Scientist: The target is bacterial 2-iminobutanoate/2-iminopropanoate deaminase: MKKTDTKNAPAAIGPYSQAVEANGFLFTSGQIPLSPKTMQIVEGGIEAQTEQVIQNLREVLAESHISFEQTVKTTCYLANIDDFEKFNRIYEKYFTEKPARSCISVKALPENVLCEIDLVATLA

The starting binder is a nanobody: EVQLVESGGGLVQPGRSLTLSCAASGFTVSGYFMTWYRQAPGKQRELVAFIYEDQIRYADSVKGRFTISRDNAKNSIYLQMNSLRPEDTALYYCAAAPVVFDRISSSGRYWGQGTQVTVSS

Predicted complex (target, then binder):
């Protein structure tokens, strides 16, 4: 299995990889709105945070030479379900092929961020 | 009490070298996400390098010229800065963050007061 480690996305600092390629698929770890340039959570509300999460995912996909069009599944975690509409307006600009999706709110996210996304993409 | 004390800054000519030191107390550097940041006048603070366990990363602007290292016996981190350029002029900060739930903890991040590096003819 090939493990993703790109400098253009936040470093994985625990027992996980940014992504793993296996059996023709890419599986990403969850991305939070941490800037890889500063290693700090970006300022702003849910729109700014969602944008950073998606940019981090884009860079992880780019390391495998694919884009969001190859996405088959996203899993989206919100700190507050009331942010769904604002989150979704950003999300829909990037996931135009309408991959499968789960979107739920949770009790807490790391670093008290407003959102986290992971995805599965096809390498074929 | 957690403290980070930077030293080693100064005025140097382009092409020369400096070594910055950051001495830590109140925690063990080997268990923390340790970072060098810098801030030039009128600019945003930027990451220069970090070290955590056996992971090391550098900003593109310093890669190949700067080396971050850790000395657990002295509870310190260092930044060896070679081939210095005028654009490296900045206040350099040491920062430490604990890793909680395998993520960097922003609320637990500590900052030093900084040490000035000035590179000019």
């Amino acid at each position: 299995m090939k493990k993703t480690d790109t400098k253009n996305a936040p470093a994985a600092i625990g027992p996980y990889s940014q992504a793993v390629e296996a059996n023709g698929f890419l599986f990403t770890s969850g991305q939070i709105p941490l800037s890889p340039k500063t290693m700090q959570i970006v300022e702003g509300g849910i729109e700014a945070q969602t944008e950073q999460v998606i940019q981090n995912l884009r860079e992880v996909l780019a390391e495998s030479h694919i884009s969001f069009e190859q996405t088959v599944k996203t899993t989206c975690y919100l700190a507050n379900i009331d942010d769904f509409e604002k989150f979704n307006r950003i999300y829909e600009k990037y996931f135009t092929e309408k991959p499968a999706r789960s979107c739920i709110s949770v009790k807490a996210l790391p670093e008290n961020v407003l959102c986290e996304i992971d995805l599965v993409a096809t390498l074929a | 009490e957690v403290q980070l004390v930077e030293s080693g800054g100064g005025l140097v000519q382009p092409g020369r070298s400096l070594t910055l030191s950051c001495a830590a107390s109140g925690f063990t550097v080997s268990g923390y996400f340790m970072t060098w940041y810098r801030q030039a006048p009128g600019k945003q603070r930027e990451l220069v390098a970090f070290i955590y366990e056996d992971q090391i990363r550098y900003a593109d602007s310093v890669k190949g010229r700067f080396t971050i290292s850790r000395d657990n016996a002295k509870n310190s981190i260092y930044l060896q800065m070679n081939s210095l350029r005028p654009e490296d002029t900045a206040l350099y900060y040491c920062a430490a963050a604990p890793v909680v739930f395998d993520r960097i903890s922003s609320s637990g991040r500590y900052w030093g007061q900084g040490t000035q590096v000035t590179v000019s003819s």

Where do they meet?

Colleague: Mainly at target loops around I13, M39 and E111, numbering each chain sequentially rather than by an antibody scheme. All the structures and binding effects we discuss are computed, not measured.

Scientist: Might the R57Q variant, in CDR2, be expected to bind more poorly?

Colleague: No; binding should be similar. Arginine forms a salt bridge with target D5, hydrogen-bonds to the T6 and A9 backbones, and lies against K7 and A11. Glutamine keeps only the K7 contact, suggesting those polar bonds add little overall. The starting design remains our baseline.

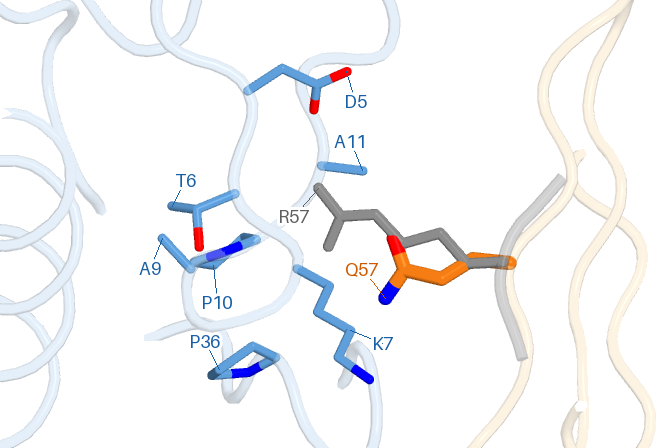
R57Q near target D5, K7 and A11, with the old side chain gray, the new one orange and target residues blue. These views use one predicted model apiece and draw its polar contacts as dashes; the text goes by what most predictions agree on, which may be fewer bonds.

Scientist: Evaluate the effect on affinity of R57W with the CDR3 replacements D102L and S105Y.

Colleague: Predicted affinity falls sharply. Besides R57's bonds, this puts at risk binder D102's contacts with target G14, P15 and Y16, while binder S105 only grazes target E111. No reliable bound structure emerges, so the cause is unclear.

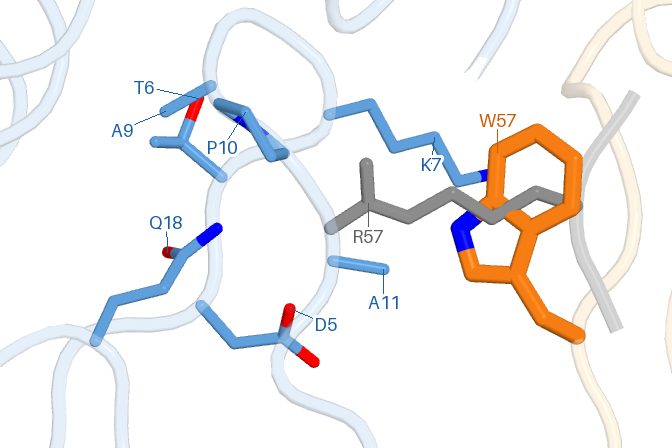
R57W beside target D5, K7 and A11.

Scientist: What happens when the binder carries R57Q, Y58W and S106V?

Colleague: Binding probably improves, making this the baseline. In CDR3, valine trades serine's side-chain hydrogen bond to target E111 for packing against I41 and E111, keeping the backbone bond. Binder S105 and S107 now bond to that glutamate. In CDR2, Q57 rests against target K7 and W58 newly brushes it. No single replacement can take the credit.

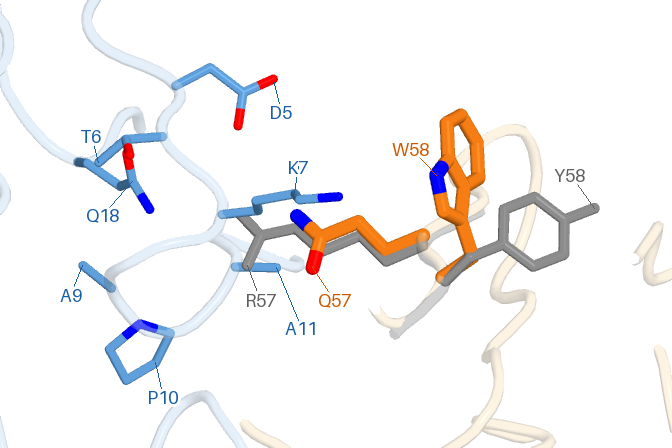
R57Q and Y58W near target K7.

Scientist: Might I104M, S105N and V106I together weaken binding?

Colleague: Yes, much poorer binding is expected. In the baseline, binder I104 meets target M39, S105 bonds to target E111, and V106 lies against target I41 and E111. Reshaping three neighbours may disrupt the loop's fit, but there is no dependable complex to inspect.

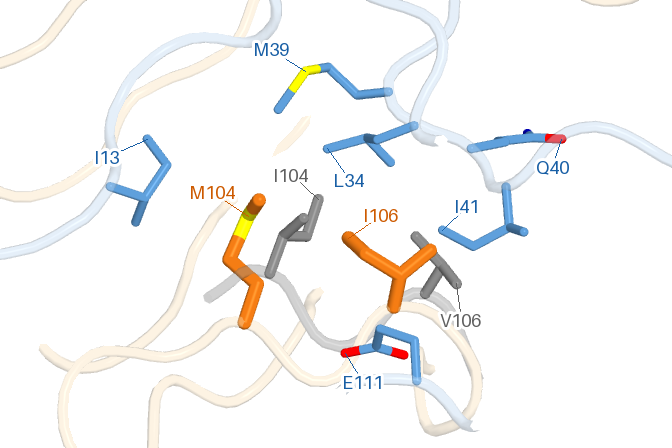
V106I and I104M among target I13, M39, I41 and E111.

Scientist: How do D102L, R103N and V106W affect affinity?

Colleague: It drops steeply in the prediction, with no trustworthy placement of the binder. Binder R103 touches target I32 and P110 and forms a salt bridge with E116, which neutral asparagine cannot do. Leucine or the bulky tryptophan could equally be responsible.

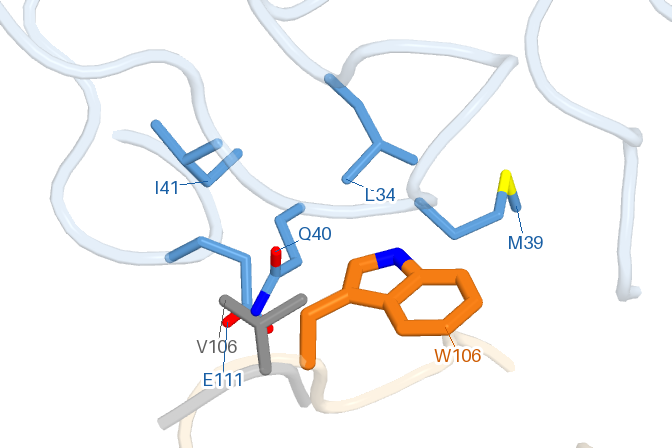
V106W beside target L34, I41 and E111.

Scientist: What happens with S105Y alone?

Colleague: Binding probably deteriorates. Serine's hydrogen bond to target E111 gives way to tyrosine packing. The lost bond may matter here, even though binder I104 gains contact with target I13.

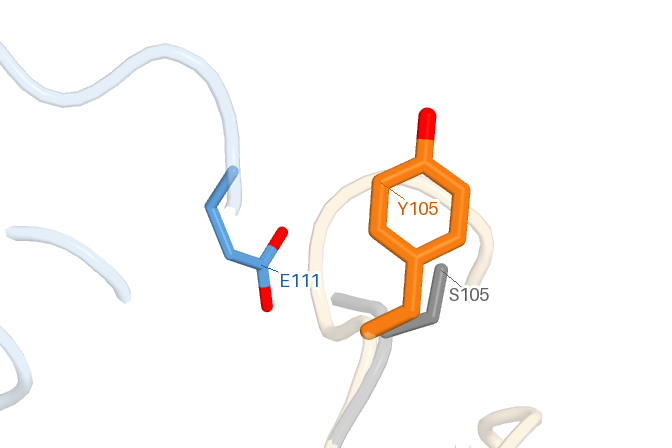
S105Y next to target E111.

Scientist: Might S105Y with V99I and I104L, all in CDR3, bind more poorly?

Colleague: No; it should bind better, and becomes the baseline. Binder L104 meets target I13 where isoleucine met M39, and binder V106 reaches target L34. Binder Y105 lies against target E111, I99 only skims target I13, and D102 loses target G14 and Y16. Since S105Y alone is unfavourable, one or both partners seem to compensate, perhaps through better hydrophobic packing.

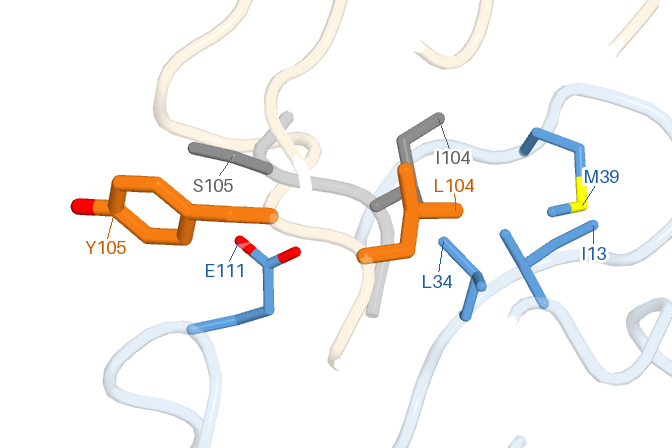
I104L and S105Y with target I13, L34, M39 and E111.

Scientist: Evaluate the effect of S107H, also in CDR3.

Colleague: Computed affinity decreases greatly. Histidine keeps serine's hydrogen bonding to target E111, adds a bond to its backbone, and presses against I41 and E111. However, binder F50 loses target A11 and binder L104 loses target I13. The larger ring may gain locally at the expense of packing elsewhere.

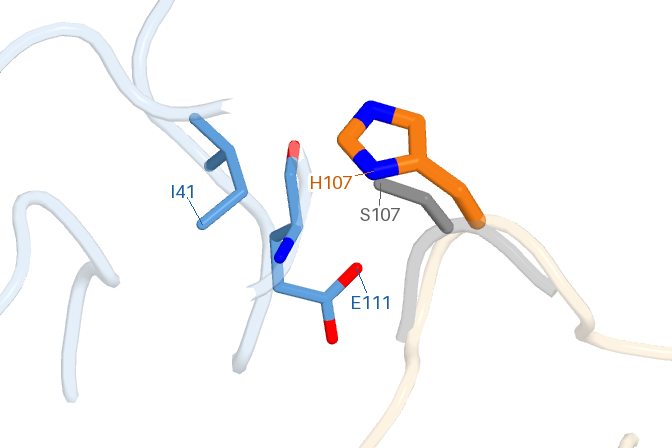
S107H beside target I41 and E111.

Scientist: What happens to binding with V106R?

Colleague: It probably deteriorates badly, and no credible complex is obtained. Valine sits against target L34, I41 and E111. A long, charged side chain may not fit that partly hydrophobic spot, despite the nearby glutamate.

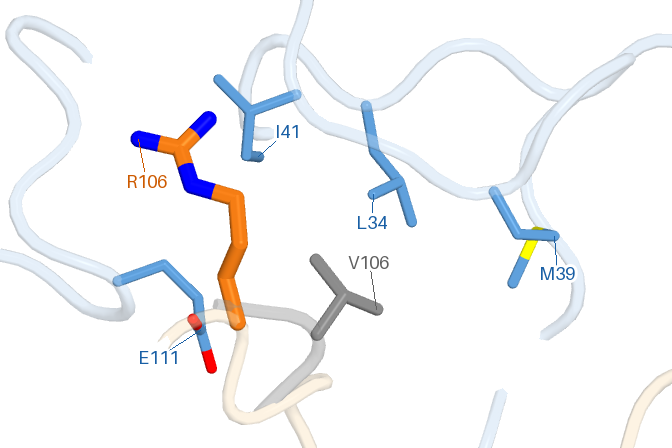
V106R near target L34, I41 and E111.

Scientist: Might the reversion V106S bind more poorly?

Colleague: No; binding should be similar, and the baseline keeps valine. Serine gives up valine's packing but restores a side-chain hydrogen bond to target E111. With contacts both gained and lost elsewhere, the exchange appears roughly even.

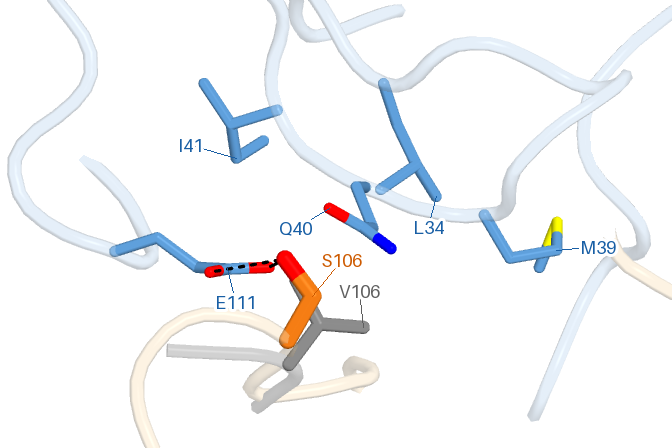
V106S near target L34, I41 and E111.

Scientist: What is the effect of I99Y on affinity?

Colleague: A large decrease is predicted. Isoleucine only lightly touches target I13, yet there may be no room for an aromatic ring. The variant's placement is too uncertain to confirm that.

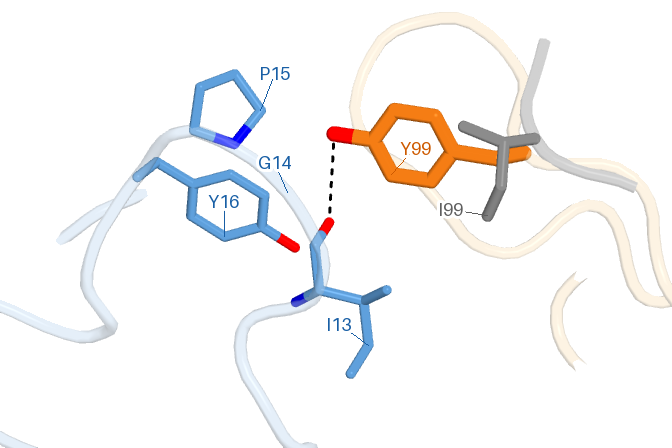
I99Y alongside target I13, G14, P15 and Y16.

Scientist: What happens when CDR2 carries F50S?

Colleague: Binding probably becomes much weaker. Phenylalanine covers target A11 and I13, whereas serine makes no lasting contact, and binder Q55 loses its bond to the target A12 backbone. This nonpolar patch seems to need a substantial hydrophobic partner.

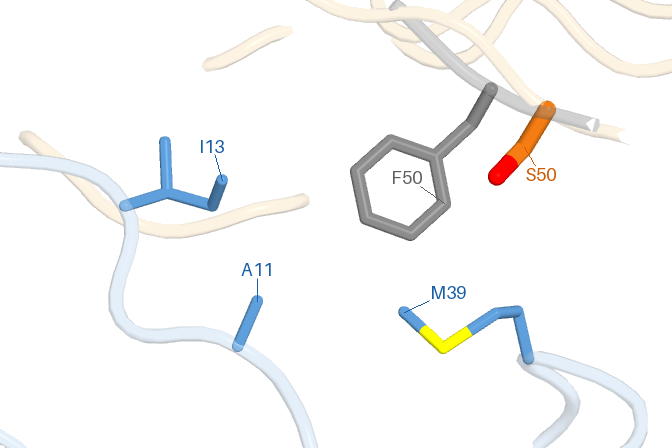
F50S with target A11, I13 and M39.

Scientist: Might F33V, in CDR1, be expected to weaken binding?

Colleague: Yes, far poorer binding is expected. Phenylalanine spans target I13 and M39, while valine reaches only I13. Being hydrophobic is apparently insufficient without the reach to bridge both loops.

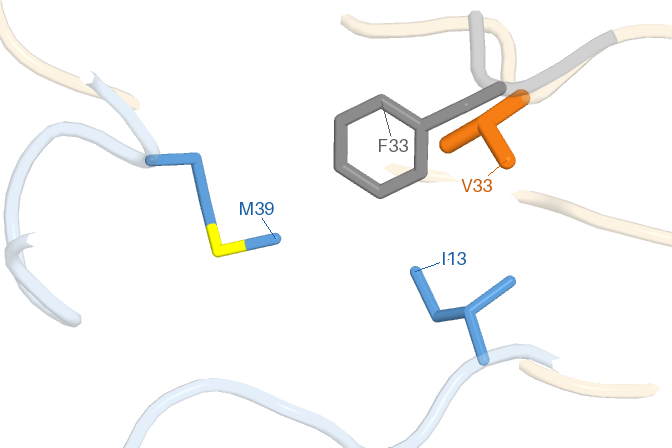
F33V with target I13 and M39.

Scientist: Evaluate the effect of R109A, in CDR3.

Colleague: Predicted affinity increases, and this becomes the baseline. Arginine hydrogen-bonds to the target M39 backbone, while alanine has no persistent contact. The contacts do not explain the gain.

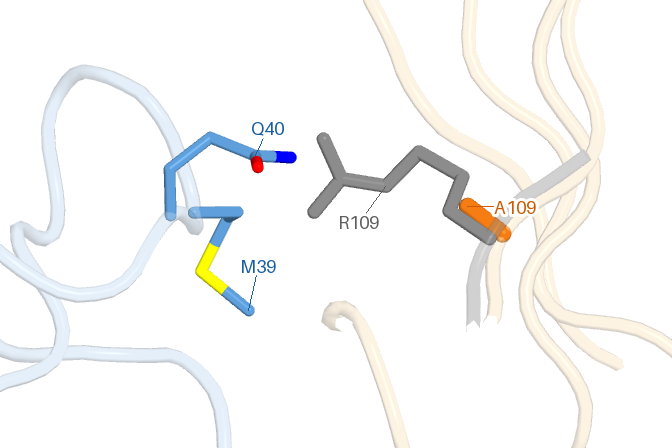
R109A near target M39 and Q40.

Scientist: What happens with F33Y, L104V and V106A?

Colleague: Binding probably deteriorates severely. Binder Y33 and V104 both touch target I13 and M39, but alanine loses valine's contact with target L34. In the binder framework, Y37 takes over from L47 against target T38 and M39. Lost or shifted packing may be the cost, though this round isolates no replacement.

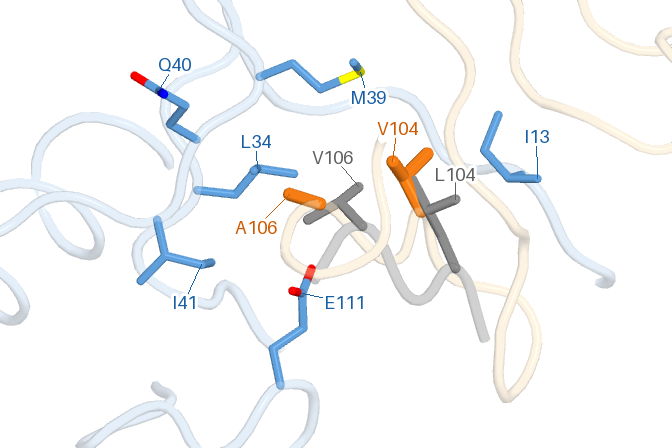
V106A and L104V among target I13, L34, M39 and E111.

Scientist: Might F50M, V106I and S107I give poorer binding?

Colleague: Yes, it should be far poorer. They remove the ring facing target A11 and I13, enlarge the side chain against L34, and remove a hydroxyl bonded to E111. Any could matter, and no reliable structure distinguishes them.

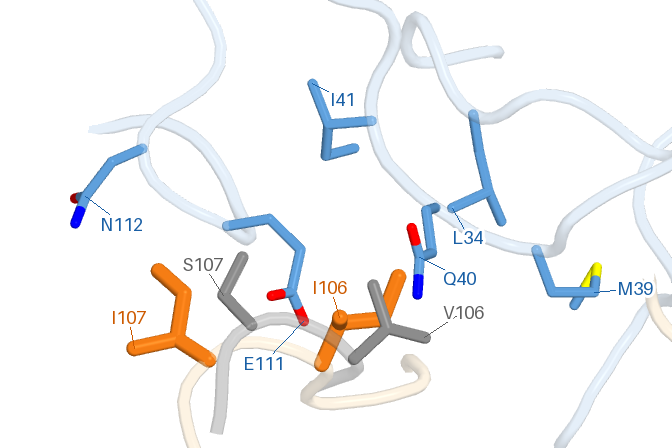
V106I and S107I near target L34, I41 and E111.

Scientist: Evaluate the effect of W58Y, D102G and R103Y.

Colleague: No discernible change in affinity is predicted, so the baseline stands. Either ring at binder position 58 just grazes target K7. Aspartate's packing against target P15 becomes glycine's glancing contact with I13 through P15, and binder Y103 loses arginine's contact with target P110. Those contacts seem dispensable in this combination.

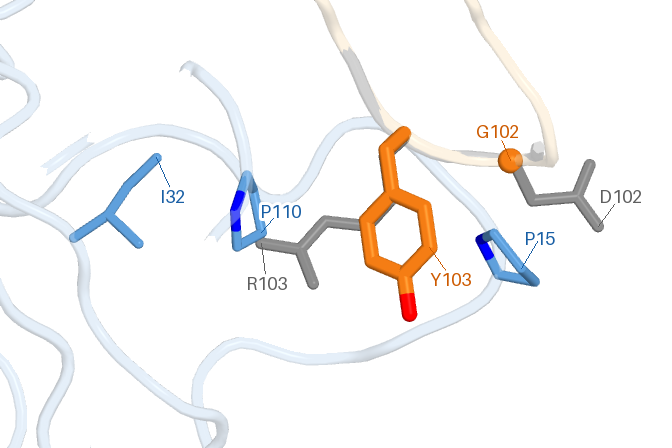
D102G and R103Y with target P15, I32 and P110.

Scientist: Which design is best overall?

Colleague: The one carrying R57Q, Y58W, V99I, I104L, S105Y, S106V and R109A. It is predicted to bind far better than the start, with moderate confidence in the modelled interface.

Its sequence is: EVQLVESGGGLVQPGRSLTLSCAASGFTVSGYFMTWYRQAPGKQRELVAFIYEDQIQWADSVKGRFTISRDNAKNSIYLQMNSLRPEDTALYYCAAAPIVFDRLYVSGAYWGQGTQVTVSS

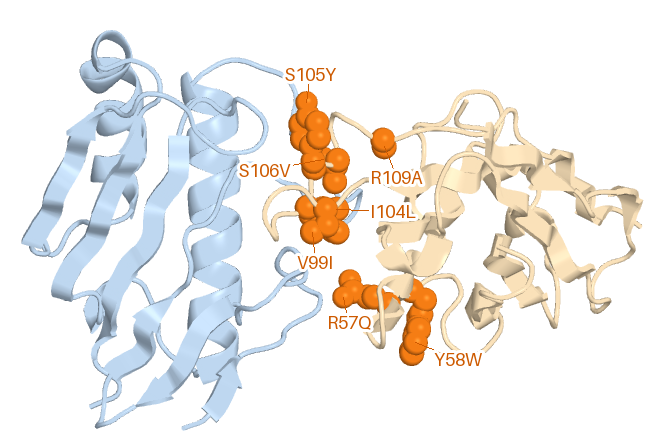
The final complex, with the target pale blue, the binder pale orange and side chains that differ from the start as orange spheres.

Scientist: What does this target want from a binder?

Colleague: The predictions favor hydrophobic cover over target A11, I13 and M39. The clearest evidence is for the large rings of binder F33 and F50, with Y52, L104 and framework L47 also lining that surface. Binder Y37 and Q55 add hydrogen bonds to the target backbone, though neither is varied.

Around target E111, they favor compact residues and hydrogen bonding: valine or serine at binder position 106, and serine at 107. Binder Y105 is favoured only alongside I99 and L104, and alanine is preferred to arginine at 109. Charges at binder positions 57, 102 and 103 appear optional, although both combinations containing D102L fare badly.

The predictions argue against small side chains at binder positions 33 and 50, tyrosine at 99, arginine at 106 and histidine at 107. Extra polar bonds seem a poor trade when they cost hydrophobic packing.